A minibinder for a Bacillus cereus group restriction endonuclease

The surface that the binder covered was mostly helical, with hydrophobic side chains lying among charged and polar ones. It belonged to a restriction endonuclease from the Bacillus cereus group, of which this chain may be just one domain. Every structure and outcome here was predicted by computer, and none was measured.

The target: MDRYQFEEFVAQLFQNMGYKTEVTSSSGDYGIDVIARRKGLNIGIQAKRYSDKVPNKAVQEVIAGIAFYNLGRGLVITNNYYTKQAQNQAKSTNVLLWDRDILQQKLREVYGDMKNLDKRE

The starting binder: MSKAERREIVRRLLRAARRARTRRERIRFIAVAMGWLFLMMADGDEDGEDLDEEAEAVLEAMRRARRRRQ

Structure prediction before any mutation:
């Protein structure tokens, strides 16, 4: 499963949370892969599928991308973990980091909701 | 969580997608199944053969659910 499929998954996850989403250019322009929009809150999302720990460069790219798209918040999502430098850099910015553990927690929450909706006797 | 439990979650999501009354619900169930596959691949707990079959099923289901007119 490739990075474009990971971006699609991220877009659908945020749709489940009540956002309208769009996937940006596949060229990776301006460091934002998915834009999630709702009333009063627009998030620029960079989706990093598993390869290695995500470095602080990802945080820097998202900072630039949210400025370019005029978005109020940034988010990096990975099925891996972040370097210490990335974690430290994100603390002083409008960029949140979701690692593998947070992603798994979000999937458990969404699966639990969907399981309840599909429950039949 | 065991790998058998994770695979069962994916299968249940695909069944729910087939029963969904709208295309949007179908895509939502399949997308969550994709998310679980991404986590299972990152863990390195799985035999590659089983994940390949489930990944193919999820990808085919998503392709069919997103079908567009040309």
């Amino acid at each position: 499963m490739d990075r474009y499929q990971f971006e699609e998954f991220v877009a659908q996850l945020f749709q489940n949370m009540g956002y309208k989403t769009e996937v940006t250019s596949s060229s990776g322009d301006y460091g934002i892969d998915v834009i999630a929009r709702r009333k009063g809150l627009n998030i620029g999302i960079q989706a990093k599928r598993y390869s290695d720990k995500v470095p602080n460069k990802a945080v820097q790219e998202v900072i630039a991308g949210i400025a370019f798209y005029n978005l109020g918040r940034g988010l990096v999502i990975t099925n891996n973990y972040y370097t210490k430098q990335a974690q430290n850099q994100a603390k002083s910015t409008n960029v949140l980091l979701w690692d593998r553990d947070i992603l798994q927690q979000k999937l458990r929450e969404v699966y639990g909701d969907m399981k309840n909706l599909d429950k039949r006797e | 969580m065991s790998k058998a439990e994770r695979r069962e979650i994916v299968r249940r999501l695909l069944r729910a997608a087939r029963r969904a009354r709208t295309r949007r619900e179908r895509i939502r169930f399949i997308a969550v199944a994709m998310g679980w596959l991404f986590l299972m691949m990152a863990d390195g707990d799985e035999d590659g053969e089983d994940l390949d079959e489930e990944a193919e099923a999820v990808l085919e289901a998503m392709r069919r659910a997103r079908r567009r007119r040309q």

The binder's second helix made most of the contacts, flanked by its first and third. Each trial made one or two swaps in the parent, the best design up to that point. Swapped residues are always the binder's, and the partners they touch are the target's.

Trial 1. L13Y+A31K changed Leu13 in the first helix, which lay against Tyr111, and Ala31 in the second, which touched Gln12. This was likely a far poorer binder than the parent. The model could not place it with confidence. The added polar groups may have been hard to accommodate, but neither swap was tested alone.

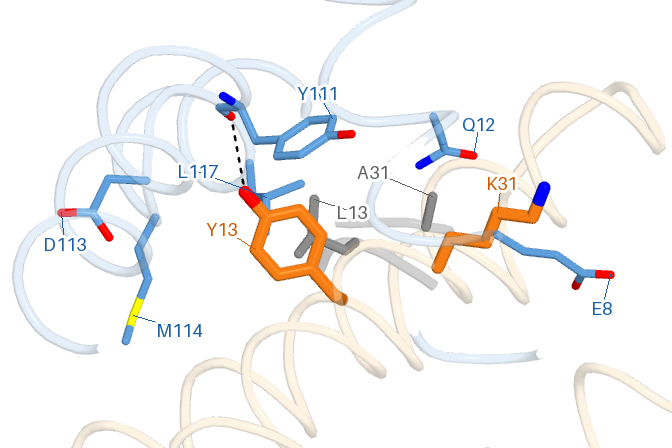
L13Y+A31K near target Gln12 and Tyr111, with old side chains gray, new ones orange and target residues blue. Here and below, any dashes link polar atoms that lie close in one sampled model; the text counts only contacts that most of the models share.

Trial 2. R12K replaced a first-helix arginine that sat near the like charge of Lys115. The model expected binding to hold. Lysine only grazed Tyr111, and keeping the positive charge probably changed little.

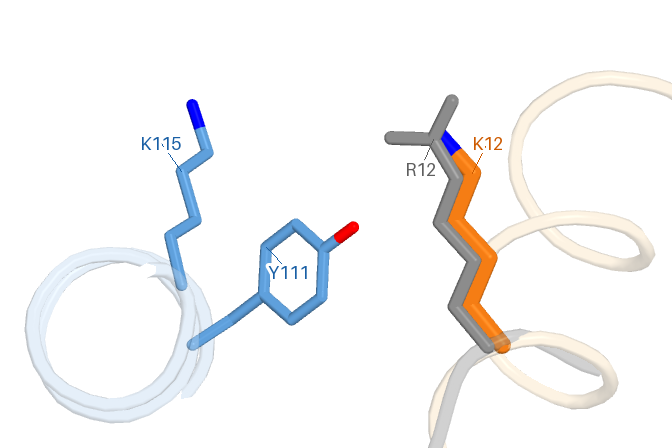
R12K with target Tyr111 and Lys115.

Trial 3. L13Y+F38Y paired the tyrosine beside Tyr111 with a swap at second-helix Phe38, which packed against Met1, Gln5 and Phe6 and made a backbone hydrogen bond to Asn79. This binder was predicted to bind far less avidly than the parent. Again no reliable pose emerged, casting suspicion on the shared Tyr13.

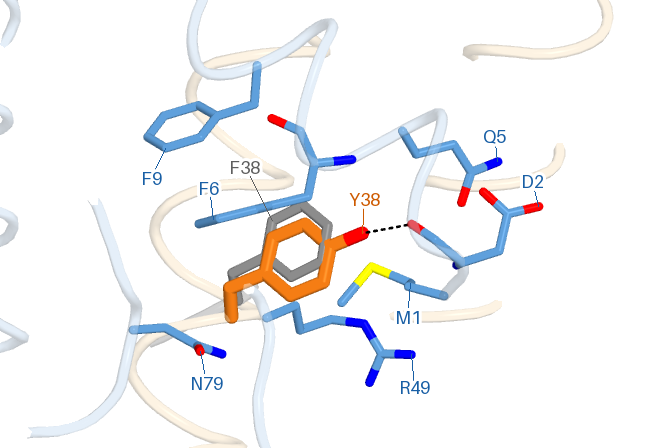
F38Y with target Met1, Gln5, Phe6 and Asn79.

Trial 4. F38L+D43E removed that same ring and lengthened second-helix Asp43, which formed a salt bridge with Arg100. The result was likely a poorer binder. Leu38 touched Met1, Phe6 and Phe9 but lost the bond to Asn79, while Glu43 merely brushed Gln104. Either the missing ring or the broken salt bridge could have been responsible.

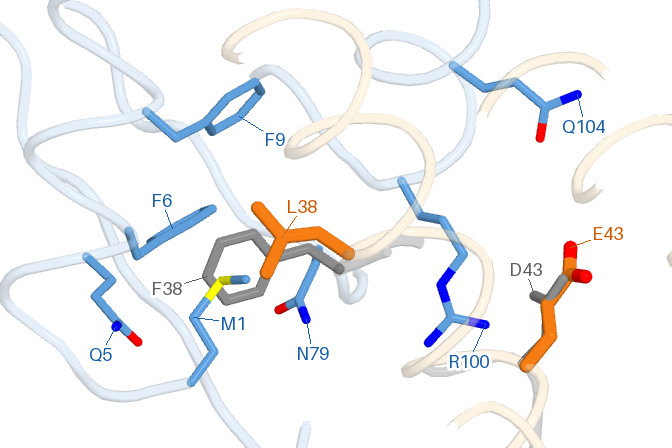
F38L+D43E with target Phe6, Asn79 and Arg100.

Trial 5. L59F enlarged a third-helix leucine resting on Met1 and Gln5. Binding was expected to stay level. The ring kept both partners, but binder Met34 and Leu37 left Met1, so the bulk apparently added nothing overall.

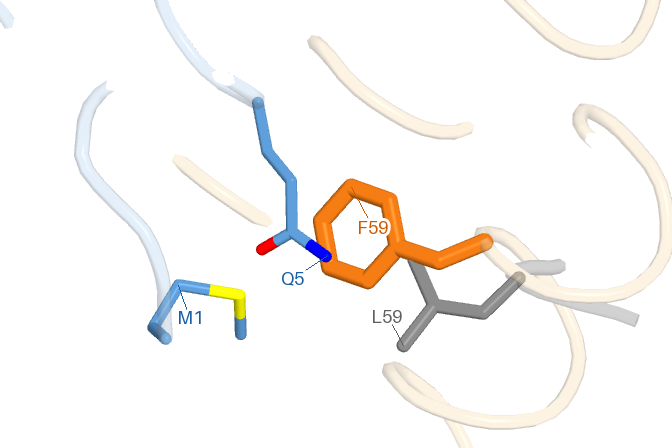
L59F with target Met1 and Gln5.

Trial 6. V32N+L37F altered two second-helix residues, Val32 against Val110 and Met114, and Leu37 against Met1. The modelled binder held on about as avidly as the parent. Asn32 hydrogen-bonded to the backbone of Leu107, perhaps offsetting the cost of a polar group among hydrophobic neighbors. Phe37 stayed on Met1.

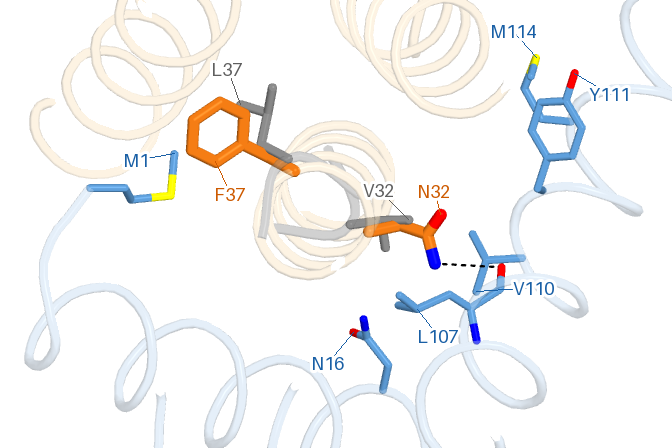
V32N+L37F with target Met1, Leu107 and Val110.

Trial 7. I9T+W36Y changed first-helix Ile9, on Tyr111, and second-helix Trp36, which spanned Gln104, Leu107 and Arg108. This was likely on par with the parent. Thr9 still reached Tyr111, and Tyr36 kept only Leu107, suggesting that this leucine was the ring's main partner.

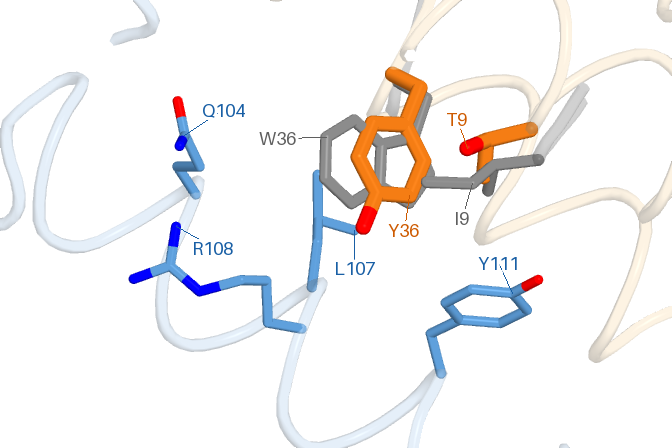
I9T+W36Y with target Leu107, Arg108 and Tyr111.

Trial 8. I9L+W36D revisited those two positions, over Tyr111 and Leu107. The model expected binding to fall sharply, and found no convincing pose. Since the leucine swap was conservative, the likelier cause was a short, charged aspartate where a ring had covered Leu107.

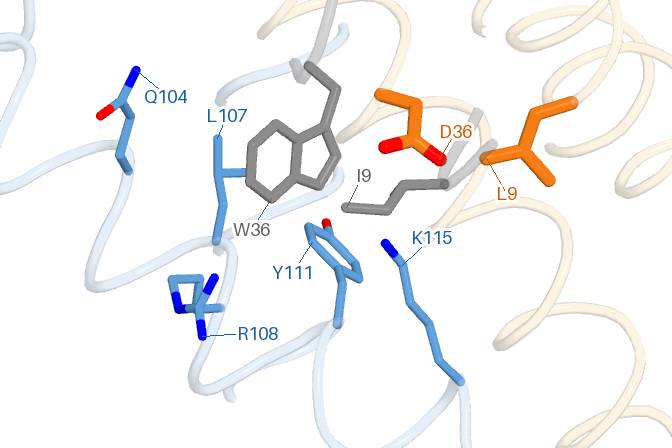
I9L+W36D with target Leu107, Arg108 and Tyr111.

Trial 9. A42G removed a second-helix methyl group that touched Asn79. This binder was predicted to bind more avidly, and it became the parent. Gly42 scarcely touched Asn79 and Arg100, but binder Phe38 moved from Met1 and Gln5 onto Thr78 and Asn79. Losing the methyl may have let the helix settle closer to that loop.

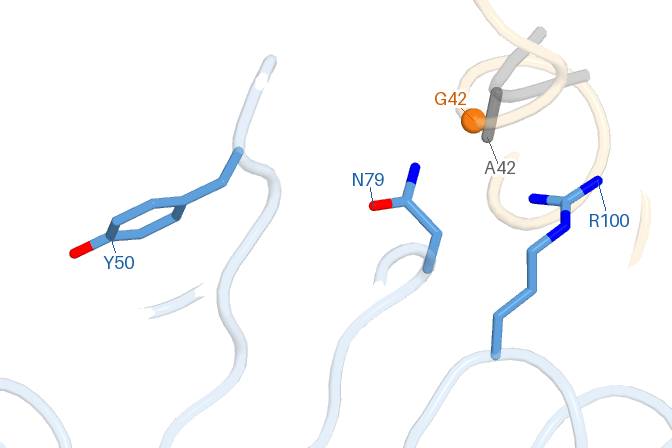
A42G with target Asn79 and Arg100.

Trial 10. L13F+V32A enlarged Leu13, now against Tyr111 and Met114, and trimmed Val32, against Val110 and Met114. This was likely a better binder, and both swaps were carried forward. The pose shifted: Phe13 packed on Tyr111 and Leu117, while Ala32 and binder Arg28 also met Tyr111. One side chain growing as the other shrank may have fitted the target's tyrosine better, though the credit could not be divided.

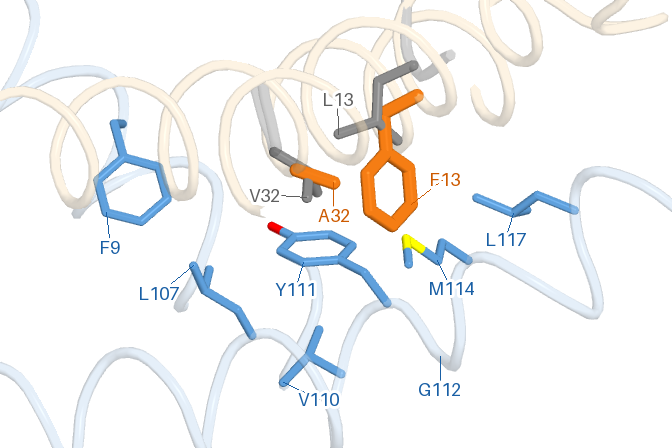
L13F+V32A with target Tyr111, Met114 and Leu117.

Trial 11. R28E+A32V reversed the charge of second-helix Arg28, which lay on Tyr111 and hydrogen-bonded to the backbone of Val110, and restored valine at position 32, also on Tyr111. Predicted binding fell steeply. Glu28 left both partners for Gln12, while Val32 stayed on Tyr111. A carboxylate would plausibly be unwelcome near a backbone carbonyl, and the valine may also have crowded the new pose.

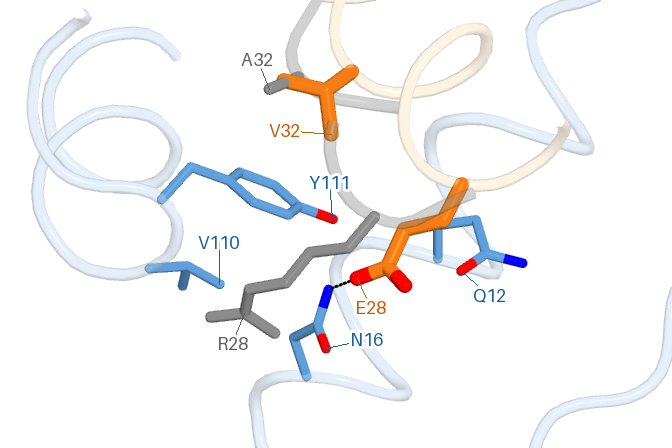
R28E+A32V with target Gln12, Val110 and Tyr111.

Trial 12. M41E put a charge on second-helix Met41, which packed against Met1 and Arg49. The predicted avidity matched the parent's. Glu41 formed a salt bridge with Arg49, which seemingly just repaid the lost packing.

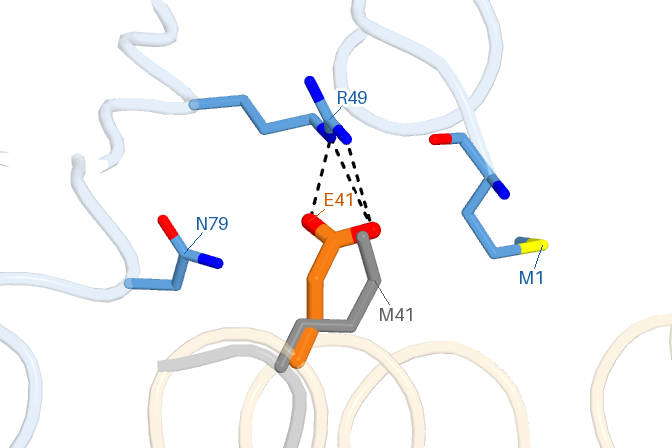
M41E with target Met1 and Arg49.

Trial 13. I9S+R12D changed Ile9 and Arg12, both now on Met114, with the arginine also salt-bridged to Asp118. This was likely a poorer binder. Ser9 had no lasting contact, and Asp12 kept only Met114. Lost hydrophobic cover and an acid near Asp118 could each have contributed.

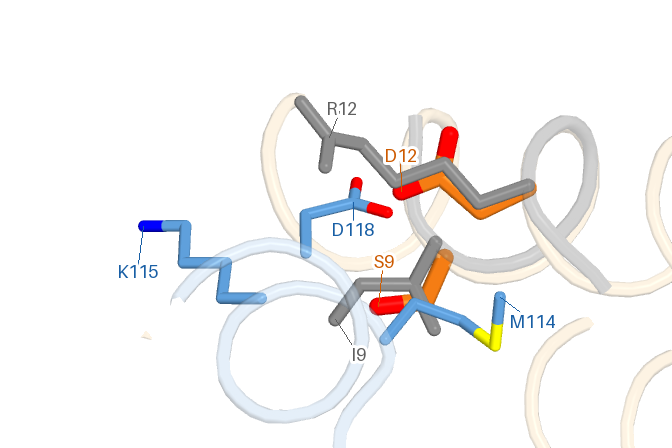
I9S+R12D with target Met114 and Asp118.

Trial 14. A16G+L37F shrank first-helix Ala16, on Leu117, and enlarged Leu37, on Met1. The model expected binding to hold. Gly16 nearly lost Leu117, and Phe37 remained on Met1, so neither position appeared demanding.

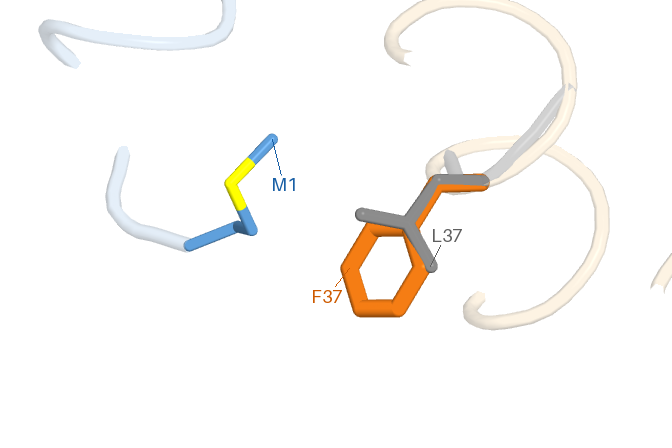
L37F with target Met1.

Trial 15. F38W enlarged the ring that sat among Met1, Gln5, Phe6, Phe9 and Arg49, its backbone bonded to Asn79. This binder was predicted to bind as avidly as the parent. Trp38 reached further, to Ala47, Ile77 and Leu103, but the pose shifted and binder Leu37 and Met41 left Met1. The gains and losses probably cancelled.

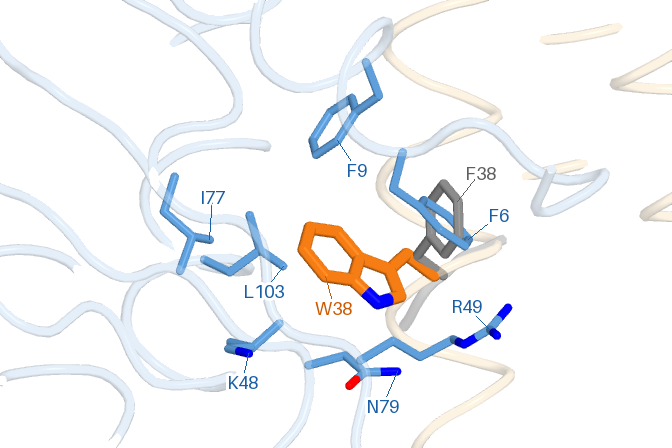
F38W with target Phe6, Phe9, Ile77 and Leu103.

Trial 16. W36Y+D43N changed Trp36, on Gln104 and Leu107, and neutralized Asp43, the partner of Arg100. This was likely a poorer binder. Tyr36 retained Leu107, while Asn43 gave up the salt bridge and touched Asn80. Because Tyr36 had been tolerated in trial 7, albeit in an earlier parent, the lost charge was the stronger suspect.

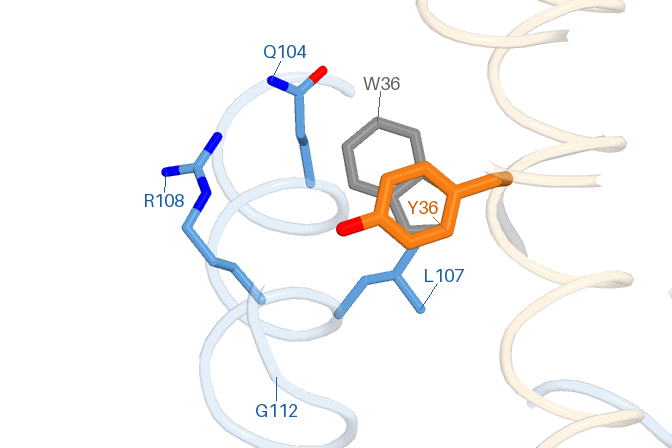
W36Y with target Gln104, Leu107 and Arg108.

Trial 17. A31F+F38Y enlarged Ala31, between Gln12 and Tyr111, and added a hydroxyl to Phe38 in its pocket by Phe6 and Phe9. The model expected binding to rise, and this became the parent. Phe31 packed against Glu8, Phe9 and Gln12, while Tyr38 kept the bond to Asn79 and added one to the backbone of Phe6. Either could have helped, and the tolerance of Tyr38 here pointed again to Tyr13 in trial 3.

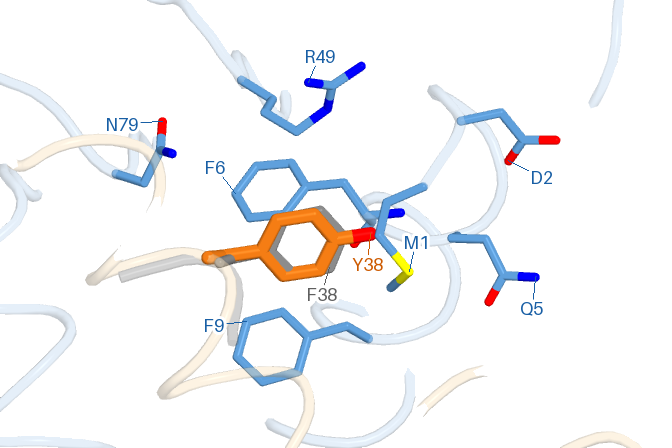
F38Y with target Phe6, Phe9, Arg49 and Asn79.

Trial 18. R28F+L59R replaced Arg28, on Val110 and Tyr111, and Leu59, on Met1. The modelled binder bound about as avidly as the parent. Phe28 packed on Asn16 and Tyr111, and Arg59 made no persistent contact. The hydrogen bond to Val110 thus seemed dispensable when a ring still covered Tyr111.

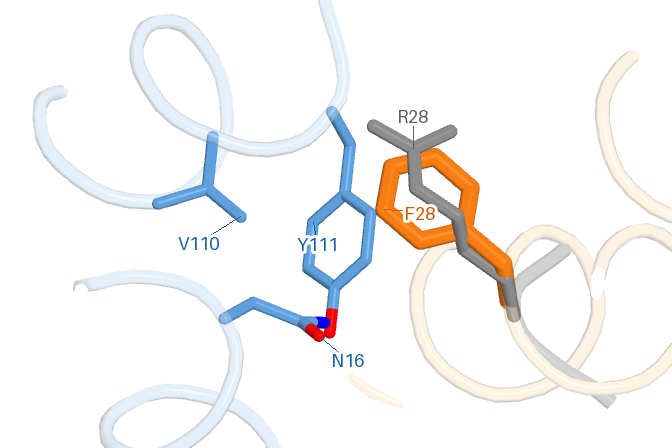
R28F with target Asn16, Val110 and Tyr111.

The best design came from trial 17 and carried L13F+A31F+V32A+F38Y+A42G. It had a confidently modelled interface and was predicted to bind far better than the start.

Its sequence: MSKAERREIVRRFLRAARRARTRRERIRFIFAAMGWLYLMMGDGDEDGEDLDEEAEAVLEAMRRARRRRQ

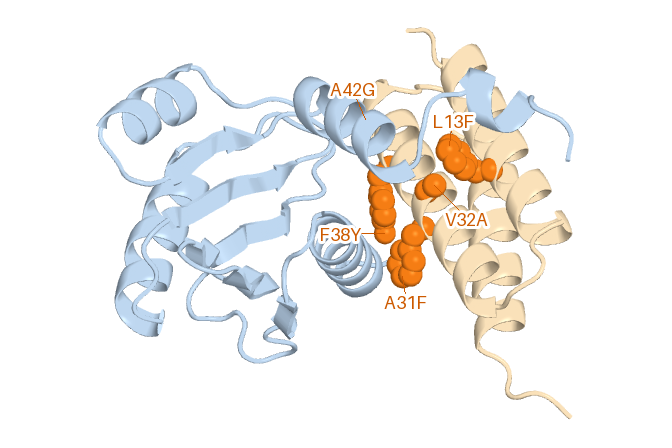
The final complex, with the target pale blue, the binder pale orange and side chains that differ from the start as orange spheres.

So what did this target want? The predictions favored rings on its hydrophobic patches: an aromatic at binder position 38 by Phe6 and Phe9, phenylalanine at 31 beside Phe9, and tryptophan or tyrosine at 36 over Leu107. Around the target's Tyr111, they favored phenylalanine at 13 together with alanine at 32, and arginine or phenylalanine at 28. Near the Asn79 loop, they preferred glycine at 42, the only gain traced to a single swap. They also supported aspartate at 43 for Arg100, arginine at 12 for Asp118 and a side chain at 9 able to reach Met114. Binder positions 16, 37, 41 and 59 looked forgiving.

The predictions argued against tyrosine at 13, acids at 12, 28 or 36, and replacing Asp43, with lysine at 31 and leucine at 38 also in doubt. Each of those warnings came from paired swaps, so each remained an inference.